The plasmid stabilization protein from Bacteroidota presents a nanobody with a mixed problem: a greasy, aromatic helical surface interrupted by acidic and polar groups. A binder has to cover the oily part snugly while giving the charged and hydrogen-bonding groups suitable partners. Every pose and verdict below is a structure prediction model's opinion; nothing was measured at the bench.

Target sequence: MAYKVVIEPDAQTDIDKAFEYYLSITDNAKVITNLYDDIEQAYNALKLNPFYQVRSKQYKALPLKHFPFLLFFEVLEKQRVVKILALFNTSQNPEKYP
Starting nanobody, the first template: QVQLQESGGGLVQAGGSLRLSCAASGSILHIYTMGWYRQAPGKEREFVATIARVFREDYADSVKGRFTISRDNAKNTVYLQMNSLKPEDTAVYYCAVEARLRGSSSGSKRYWGQGTQVTVSS

In silico complex, binder last:
Amino acid sequence: MAYKVVIEPDAQTDIDKAFEYYLSITDNAKVITNLYDDIEQAYNALKLNPFYQVRSKQYKALPLKHFPFLLFFEVLEKQRVVKILALFNTSQNPEKYP
Amino acid sequence: QVQLQESGGGLVQAGGSLRLSCAASGSILHIYTMGWYRQAPGKEREFVATIARVFREDYADSVKGRFTISRDNAKNTVYLQMNSLKPEDTAVYYCAVEARLRGSSSGSKRYWGQGTQVTVSS
């Protein structure tokens, strides 16, 4: 049985800021599509299996495949819900993306 | 510029269903949020539902469980499936998008459609 994935308001704000950043530095639509695809891939992965290792403190994180971001989330086991709490930028130099 | 074309409104009996569509066209670089608002005669325009690009959905309490918003990003189109309609749902329904246009030096702006009439009879 899959989990329901919910994006919290602060996380949505983080995601919007990430899109706005890349829209401000490139006209290459492929970059924007790739960012969307990375987020969608992470979202769908959490629906199937949210049991990723915790690498810091008390919350779980999932890296995006091609962009330097971590999706922070928590799992509400009884409700089978995953709450995406934040998208955190782990790099100071986004121009090194693939 | 952005043009929004709503469709799917009409007359329906209480308990019935309607599906609204809104297609966005023009020199659009990116659409962040799409949504639906409604305005009954003599009342202020009120929020109905919004959907973000990455699947966050928000609904007014009065429609939760009866209305479902969705979007097709390839078509720049948002939909509102309205089930279990009540006379209180009678209003002009407006599509709205938050979008950034190609070549714009300013950030995103909100654009509104012309509205489509939904009438629910008892």

Residues are numbered sequentially along each chain, not by an antibody scheme. On the target, Ile15, Phe19, Leu23, Ile32, Tyr36, Ile39 and Tyr43 supply most of the greasy surface. Gln12 offers hydrogen bonds, Asp16 and Glu20 bring negative charge, and the loop at Thr26 to Asn28 lies at one edge.

## Candidate 1: His30 to Ser, Arg56 to Gly

These swaps shortened a CDR1 side chain and removed one from CDR2. The template had no dependable docked position, so neither old residue could be assigned a contact. The pair underperformed in silico, and the template stayed. No reliable pose emerged to explain why.

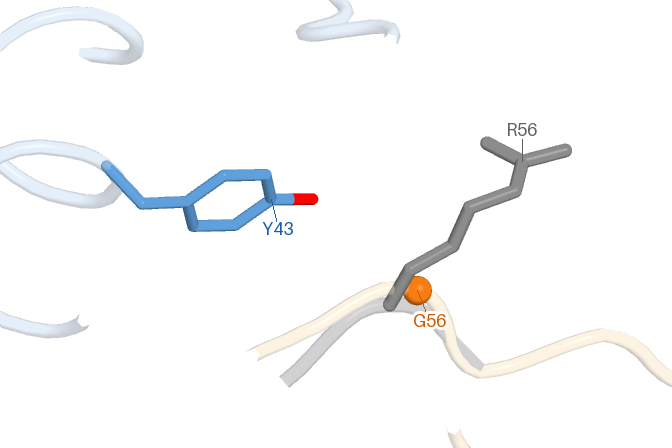
Arg56 to Gly, with the old side chain in gray, the new one in orange and the target's Tyr43 in blue. Each close-up shows one of several predicted models, with close polar atoms joined by dashes; only those that persist from model to model count as bonds in the text.

## Candidate 2: Tyr32 to Phe, Arg56 to Leu, Asp58 to Ser

Tyr32 in CDR1 lost its hydroxyl, while Arg56 and Asp58 in CDR2 lost their charges. What the old residues touched was still unknown. The triple ranked lower than the template, which was kept. Again the model settled on no arrangement, so the loss can't be pinned on one swap.

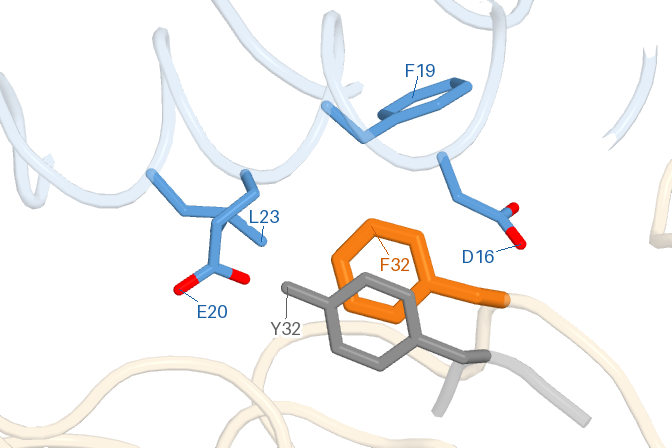
Tyr32 to Phe, shown with target residues Asp16, Phe19, Glu20 and Leu23.

## Candidate 3: Phe55 to Glu, Gly107 to Asn

One swap put a negative charge in place of an aromatic ring in CDR2; the other added a polar side chain in CDR3. Neither original residue had an established contact. The pair was inferior by the score and was dropped. An acid suits a greasy, partly acidic surface poorly, which may have contributed, but no trusted contacts tested that idea.

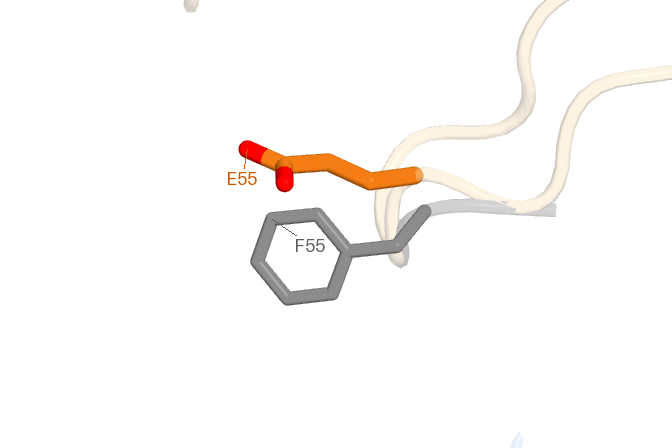
Phe55 to Glu, with no target residue close enough to be drawn.

## Candidate 4: Arg53 to Ser, Val54 to Ser, Phe55 to Leu

Three neighbouring CDR2 residues changed together: a charged one and a greasy one became small and polar, and an aromatic became aliphatic. Their contacts in the template were unresolved. The combination was predicted to diminish binding and was not carried forward. Without a dependable pose, the three effects can't be separated.

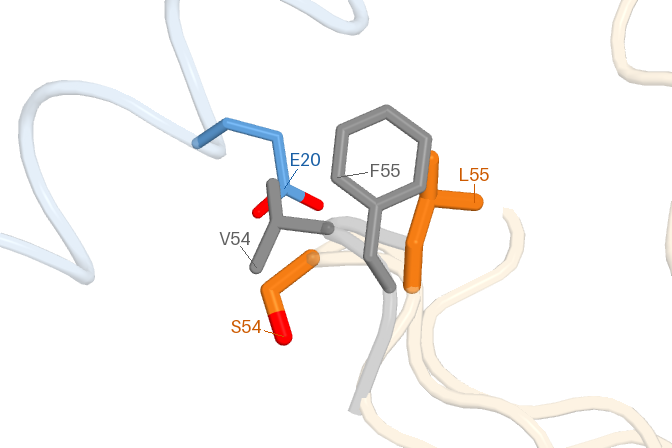
Val54 to Ser and Phe55 to Leu, shown with target residue Glu20.

## Candidate 5: Arg56 to Ile

This lone swap in CDR2 traded a long, positively charged side chain for a branched, greasy one. Arg56 had no reliable contact on record. The change was predicted to be damaging, so Arg56 stayed. Here the loss belongs to a single position, though the contacts offer no reason for it.

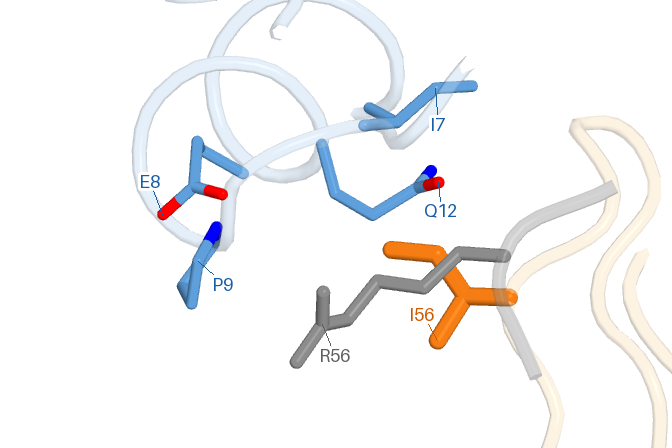
Arg56 to Ile, shown with target residues Ile7, Glu8, Pro9 and Gln12.

## Candidate 6: Phe55 to Ile, Arg100 to Asn

Phe55 in CDR2 gave up its ring, and Arg100 in CDR3 gave up its charge. Neither had a settled partner on the target. The template outperformed the pair in silico and was retained. The new side chains had no trustworthy contacts either, leaving the cause open.

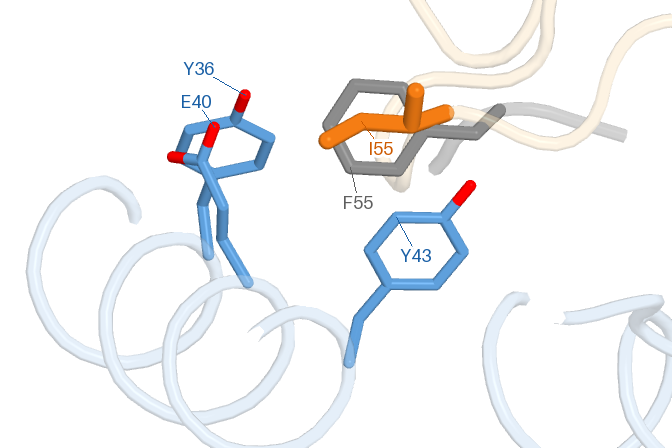
Phe55 to Ile, shown with target residues Tyr36, Glu40 and Tyr43.

## Candidate 7: Leu29 to Ala, Arg56 to Leu

Leu29 in CDR1 was cut back to a methyl group while Arg56 became greasy and neutral. The old contacts remained undefined. By the score this pair was inferior, and the template did not change. Ala offers less greasy surface than Leu, but the prediction doesn't show whether that mattered.

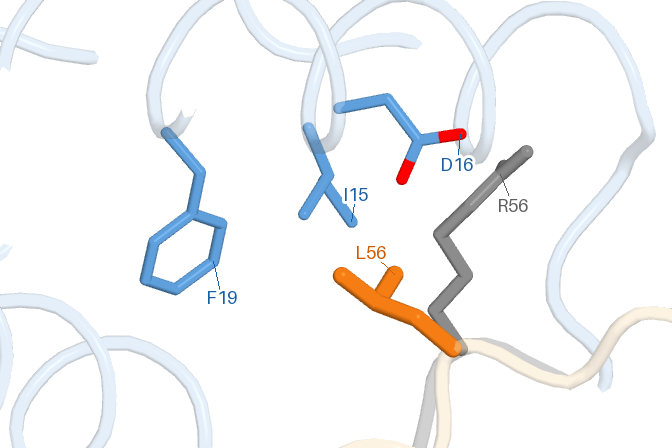
Arg56 to Leu, shown with target residues Ile15, Asp16 and Phe19.

## Candidate 8: Arg56 to Gly

The Gly swap from the first candidate returned, this time alone. It removed the whole Arg56 side chain, whose partners were still unknown. It ranked lower, and Arg56 was kept. Gly alone was therefore enough to do harm in the model's view, but no contact explains how.

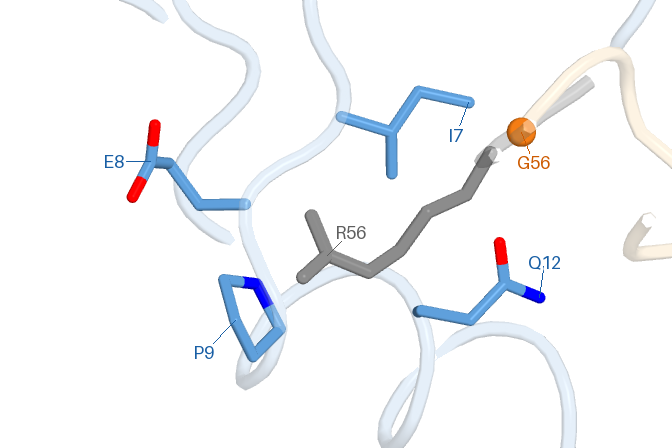
Arg56 to Gly, shown with target residues Ile7, Glu8, Pro9 and Gln12.

## Candidate 9: Arg56 to Trp

A bulky aromatic replaced Arg56, again with no dependable contact to compare against. Binding was predicted to diminish, and the template held. Taken alone, a missing side chain, a branched aliphatic and a large aromatic had now each underperformed Arg here. The pose remained too uncertain to say why.

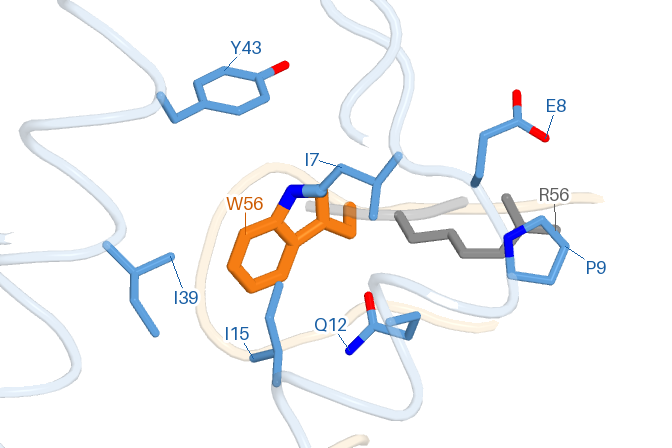
Arg56 to Trp, shown with target residues Ile7, Glu8, Pro9, Gln12, Ile15, Ile39 and Tyr43.

## Candidate 10: Tyr32 to Glu

In CDR1, an aromatic side chain with no assigned contact gave way to an acid. The swap was predicted to boost binding, and it became the new template. The model now placed the nanobody with confidence, yet Glu32 sat near the target's Glu20, where like charges should repel. The local contact therefore doesn't account for the gain.

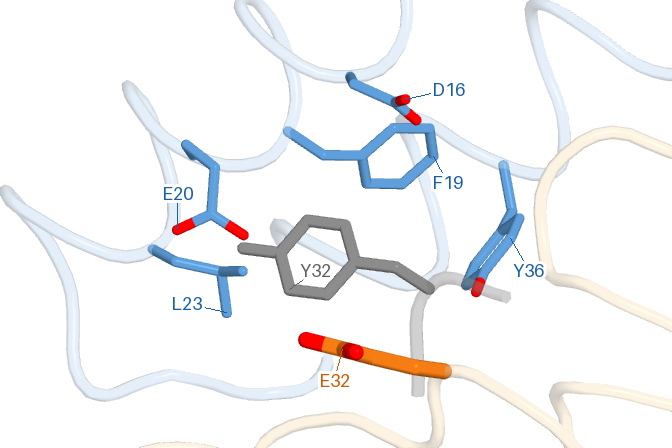
Tyr32 to Glu, shown with target residues Asp16, Phe19, Glu20, Leu23 and Tyr36.

## Candidate 11: Arg53 to Asp, Val54 to Gln

In the new template, Arg53 formed salt bridges with Asp16 and Glu20 and lay against Phe19 and Tyr36. Val54 rested on Gln12 and Ile15. Swapping both was predicted to be severely damaging, and the template was unchanged. The dependable pose disappeared. Putting a negative charge where a positive one had faced two acids is a likely contributor, though Gln54 came along with it.

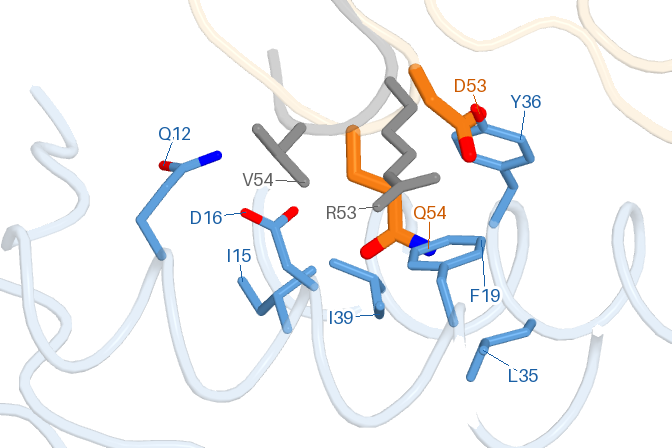
Val54 to Gln and Arg53 to Asp, shown with target residues Gln12, Ile15, Asp16, Phe19, Leu35, Tyr36 and Ile39.

## Candidate 12: Leu29 to Tyr, Arg53 to Tyr, Arg56 to His

Leu29 had covered Leu23 and the loop from Asp27 to Ala29, reaching Ile32. Arg53 held its two salt bridges, and Arg56 leaned on Gln12. The triple ranked far higher and became the template. Tyr29 now made a side-chain hydrogen bond to the backbone of Thr26, Tyr53 met Phe19, Ile32 and Tyr36, and His56 kept Gln12. Phe55 also gained Ile7, and Val54's backbone bonded to Gln12. Aromatic side chains probably suited this greasy surface, but the credit is shared.

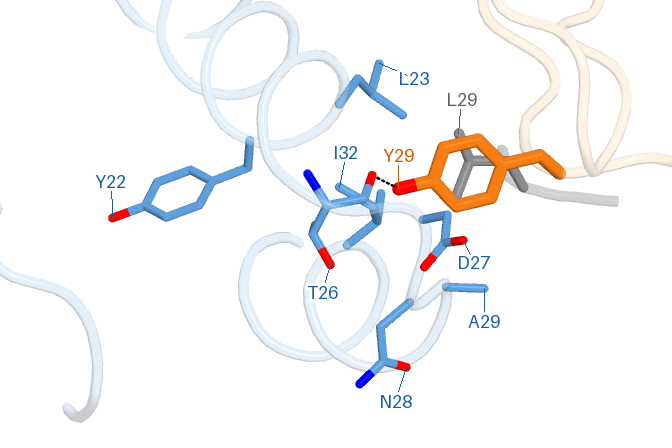
Leu29 to Tyr, shown with target residues Tyr22, Leu23, Thr26, Asp27, Asn28, Ala29 and Ile32.

## Candidate 13: Tyr29 to Phe, Arg100 to Lys

Tyr29 touched Leu23, Asp27 and Ala29 besides its bond to Thr26's backbone; Arg100, in CDR3, lay on Leu23. Both swaps were conservative, yet together they were far inferior by the score, and the template stood. No reliable pose survived. Phe lacks the hydroxyl needed for the Thr26 bond, a plausible part of the loss, although Lys100 was not tested apart.

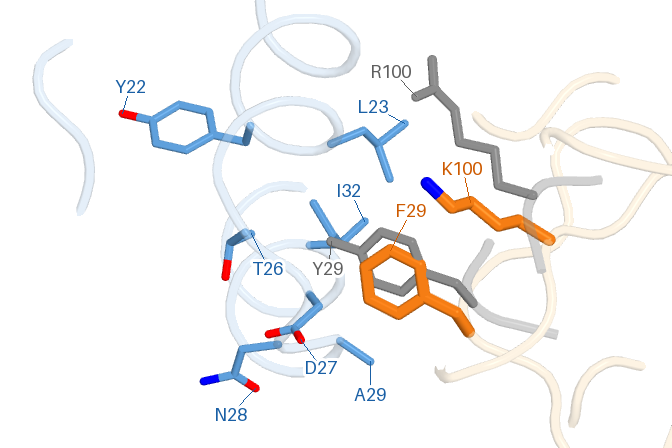
Tyr29 to Phe and Arg100 to Lys, shown with target residues Tyr22, Leu23, Thr26, Asp27, Asn28, Ala29 and Ile32.

## Candidate 14: Tyr29 to Arg, Val54 to Asn, His56 to Pro

Tyr29 had the loop contacts just described, Val54 lay against Phe19 and Tyr36 while its backbone bonded to Gln12, and His56 also met Gln12. Changing all three was predicted to diminish binding greatly; none was adopted. The model lost its confident placement. Polar Asn is a poorer match than Val for Phe19 and Tyr36, but that is only one possible cause among three.

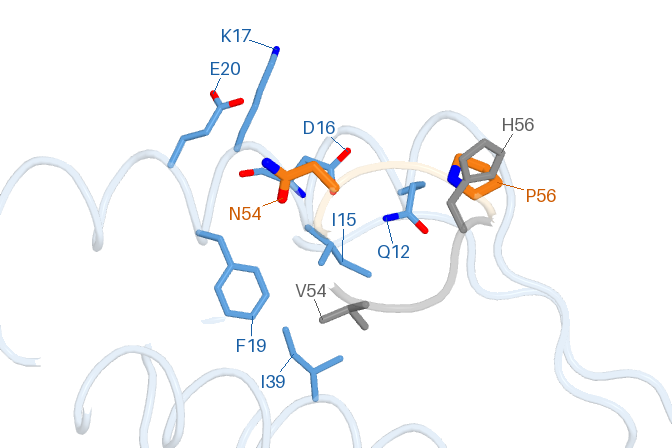
Val54 to Asn and His56 to Pro, shown with target residues Gln12, Ile15, Asp16, Lys17, Phe19, Glu20 and Ile39.

## Candidate 15: His30 to Trp, Phe55 to Ile, His56 to Ser

His30 touched Leu23, Phe55 filled a patch of Ile7, Ile15, Ile39 and Tyr43, and His56 met Gln12. The triple heavily underperformed in silico and was set aside. Trp30 reached more of the target, adding Ile32, Thr33 and Tyr36, and Ser56 hydrogen-bonded to Gln12. Ile55, however, kept only Tyr43 from its old patch and added Glu40. Losing that greasy contact probably outweighed the gains.

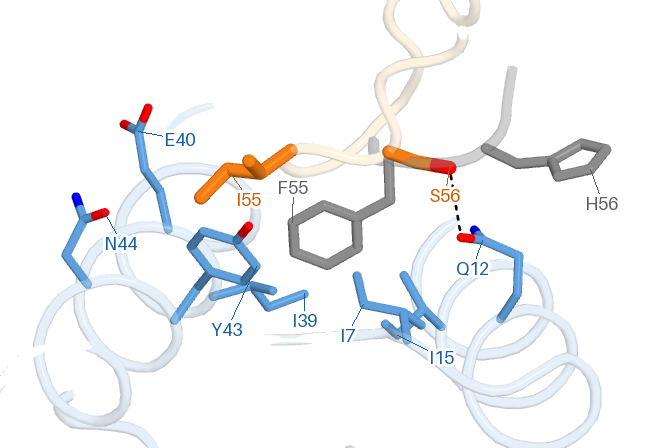
Phe55 to Ile and His56 to Ser, shown with target residues Ile7, Gln12, Ile15, Ile39, Glu40, Tyr43 and Asn44.

## Candidate 16: Glu32 to Ser, Asp58 to Asn

Glu32 only grazed Leu23, and Asp58 had no lasting contact. Replacing these two acids with neutral residues was predicted to be advantageous, and the pair entered the template. Neither new side chain held the target steadily. Instead, His56 gained contact with Ile7 and a side-chain hydrogen bond to its backbone. Less negative charge near an acidic target may have helped, but the contacts don't show which swap mattered.

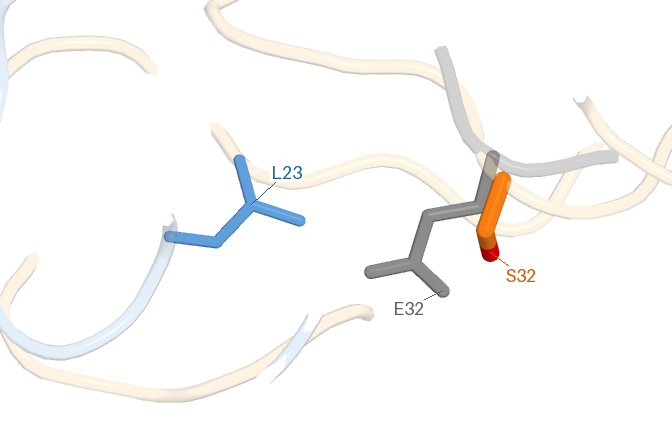
Glu32 to Ser, shown with target residue Leu23.

## Candidate 17: Phe55 to Trp

Phe55 still sat among Ile7, Ile15, Ile39 and Tyr43. This single swap ranked far lower, so Phe55 remained. Trp55 kept all four contacts, added Ile84 and hydrogen-bonded to Glu40, but His56 lost both its contact with Ile7 and its bond to that residue's backbone. The larger ring system may have disturbed its neighbour, so more contacts at one position did not mean a better interface.

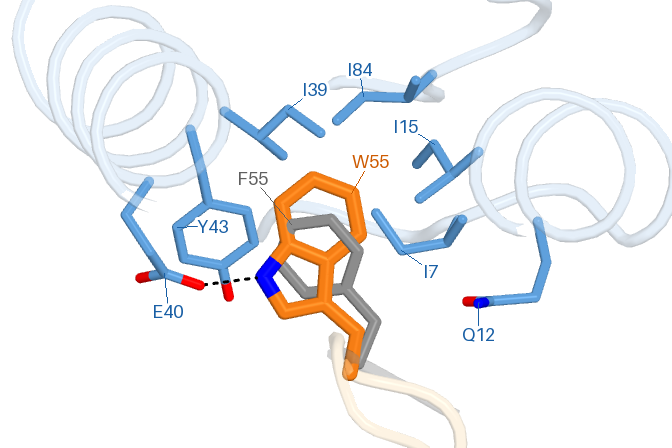
Phe55 to Trp, shown with target residues Ile7, Gln12, Ile15, Ile39, Glu40, Tyr43 and Ile84.

## Candidate 18: Ala52 to Val, Arg100 to Ser

Ala52 made only slight contact with Gln12, whereas Arg100 paired with Glu20 in a salt bridge and covered Leu23. The double swap was predicted to be highly damaging and was rejected. No dependable pose remained. Ser carries no charge to answer Glu20, which probably hurt, though the added bulk of Val52 can't be excluded.

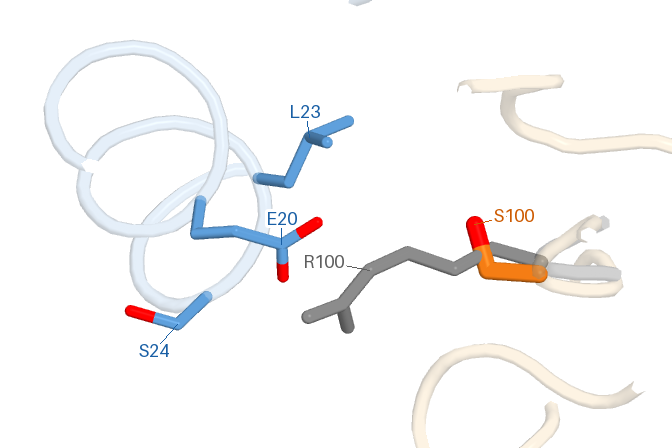
Arg100 to Ser, shown with target residues Glu20, Leu23 and Ser24.

## Candidate 19: Tyr29 to Gln, Phe55 to Trp, His56 to Tyr

Tyr29 held the Thr26 loop, Phe55 its greasy patch, and His56 both Ile7 and Gln12, with hydrogen bonds to each. Together the swaps were far inferior by the score, and the template survived. Gln29 kept only Leu23, Trp55 lost Ile15 while meeting Tyr36 and Glu40, and Tyr56 touched Ile7 and Gln12 without the hydrogen bonds. Those lost polar links are a likely part of the decline.

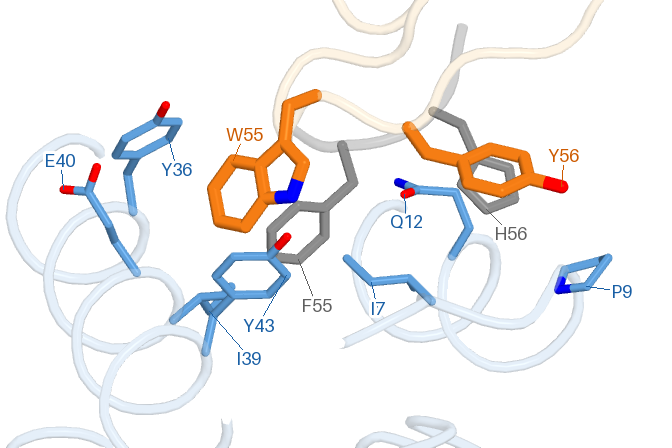
Phe55 to Trp and His56 to Tyr, shown with target residues Ile7, Pro9, Gln12, Tyr36, Ile39, Glu40 and Tyr43.

## The best design

The highest-ranked design was candidate 16, far ahead of the start by prediction. It carries Tyr29, Ser32, Tyr53, His56 and Asn58.

Final nanobody: QVQLQESGGGLVQAGGSLRLSCAASGSIYHISTMGWYRQAPGKEREFVATIAYVFHENYADSVKGRFTISRDNAKNTVYLQMNSLKPEDTAVYYCAVEARLRGSSSGSKRYWGQGTQVTVSS

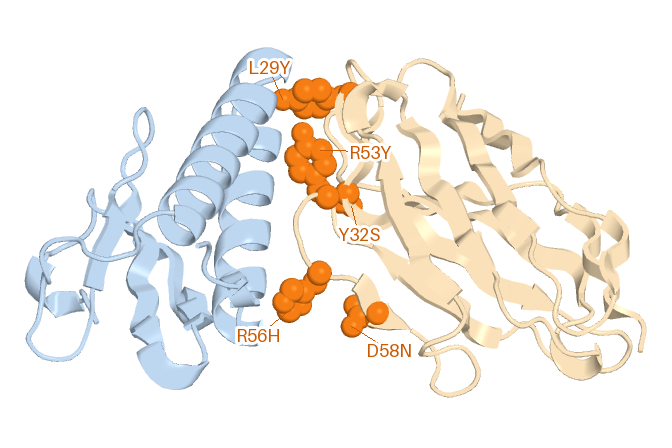
The whole complex, with the target in pale blue, the binder in pale orange and the side chains that differ from the start as orange spheres.

## What this target wants from a binder

The predictions favor Phe at binder position 55, set among Ile7, Ile15, Ile39 and Tyr43. Trp was worse there on its own, and Glu, Leu and Ile all appeared in losing combinations. Position 29 favors Tyr, which combines greasy contact with a hydrogen bond to Thr26's backbone; Phe, Arg and Gln lost, always in company. Tyr53 serves Phe19, Ile32 and Tyr36, though it arrived with two other swaps.

Val54 supplies a compact greasy side chain beside Tyr36, and its backbone bonds to Gln12. Polar replacements never ranked higher, but none was tried alone. Arg100 answers Glu20 and covers Leu23; Asn, Lys and Ser all lost in combinations. His56 links Ile7 and Gln12. Gly, Ile and Trp each lost to the original Arg there, before any pose was settled, so they were never compared directly with His.

Positions 32 and 58 seem to need no strong contact, and neutral Ser and Asn served there as a pair. Overall, the predictions advise against an acid facing Asp16 and Glu20, against breaking the polar links at the edges, and against enlarging Phe55 merely to collect contacts.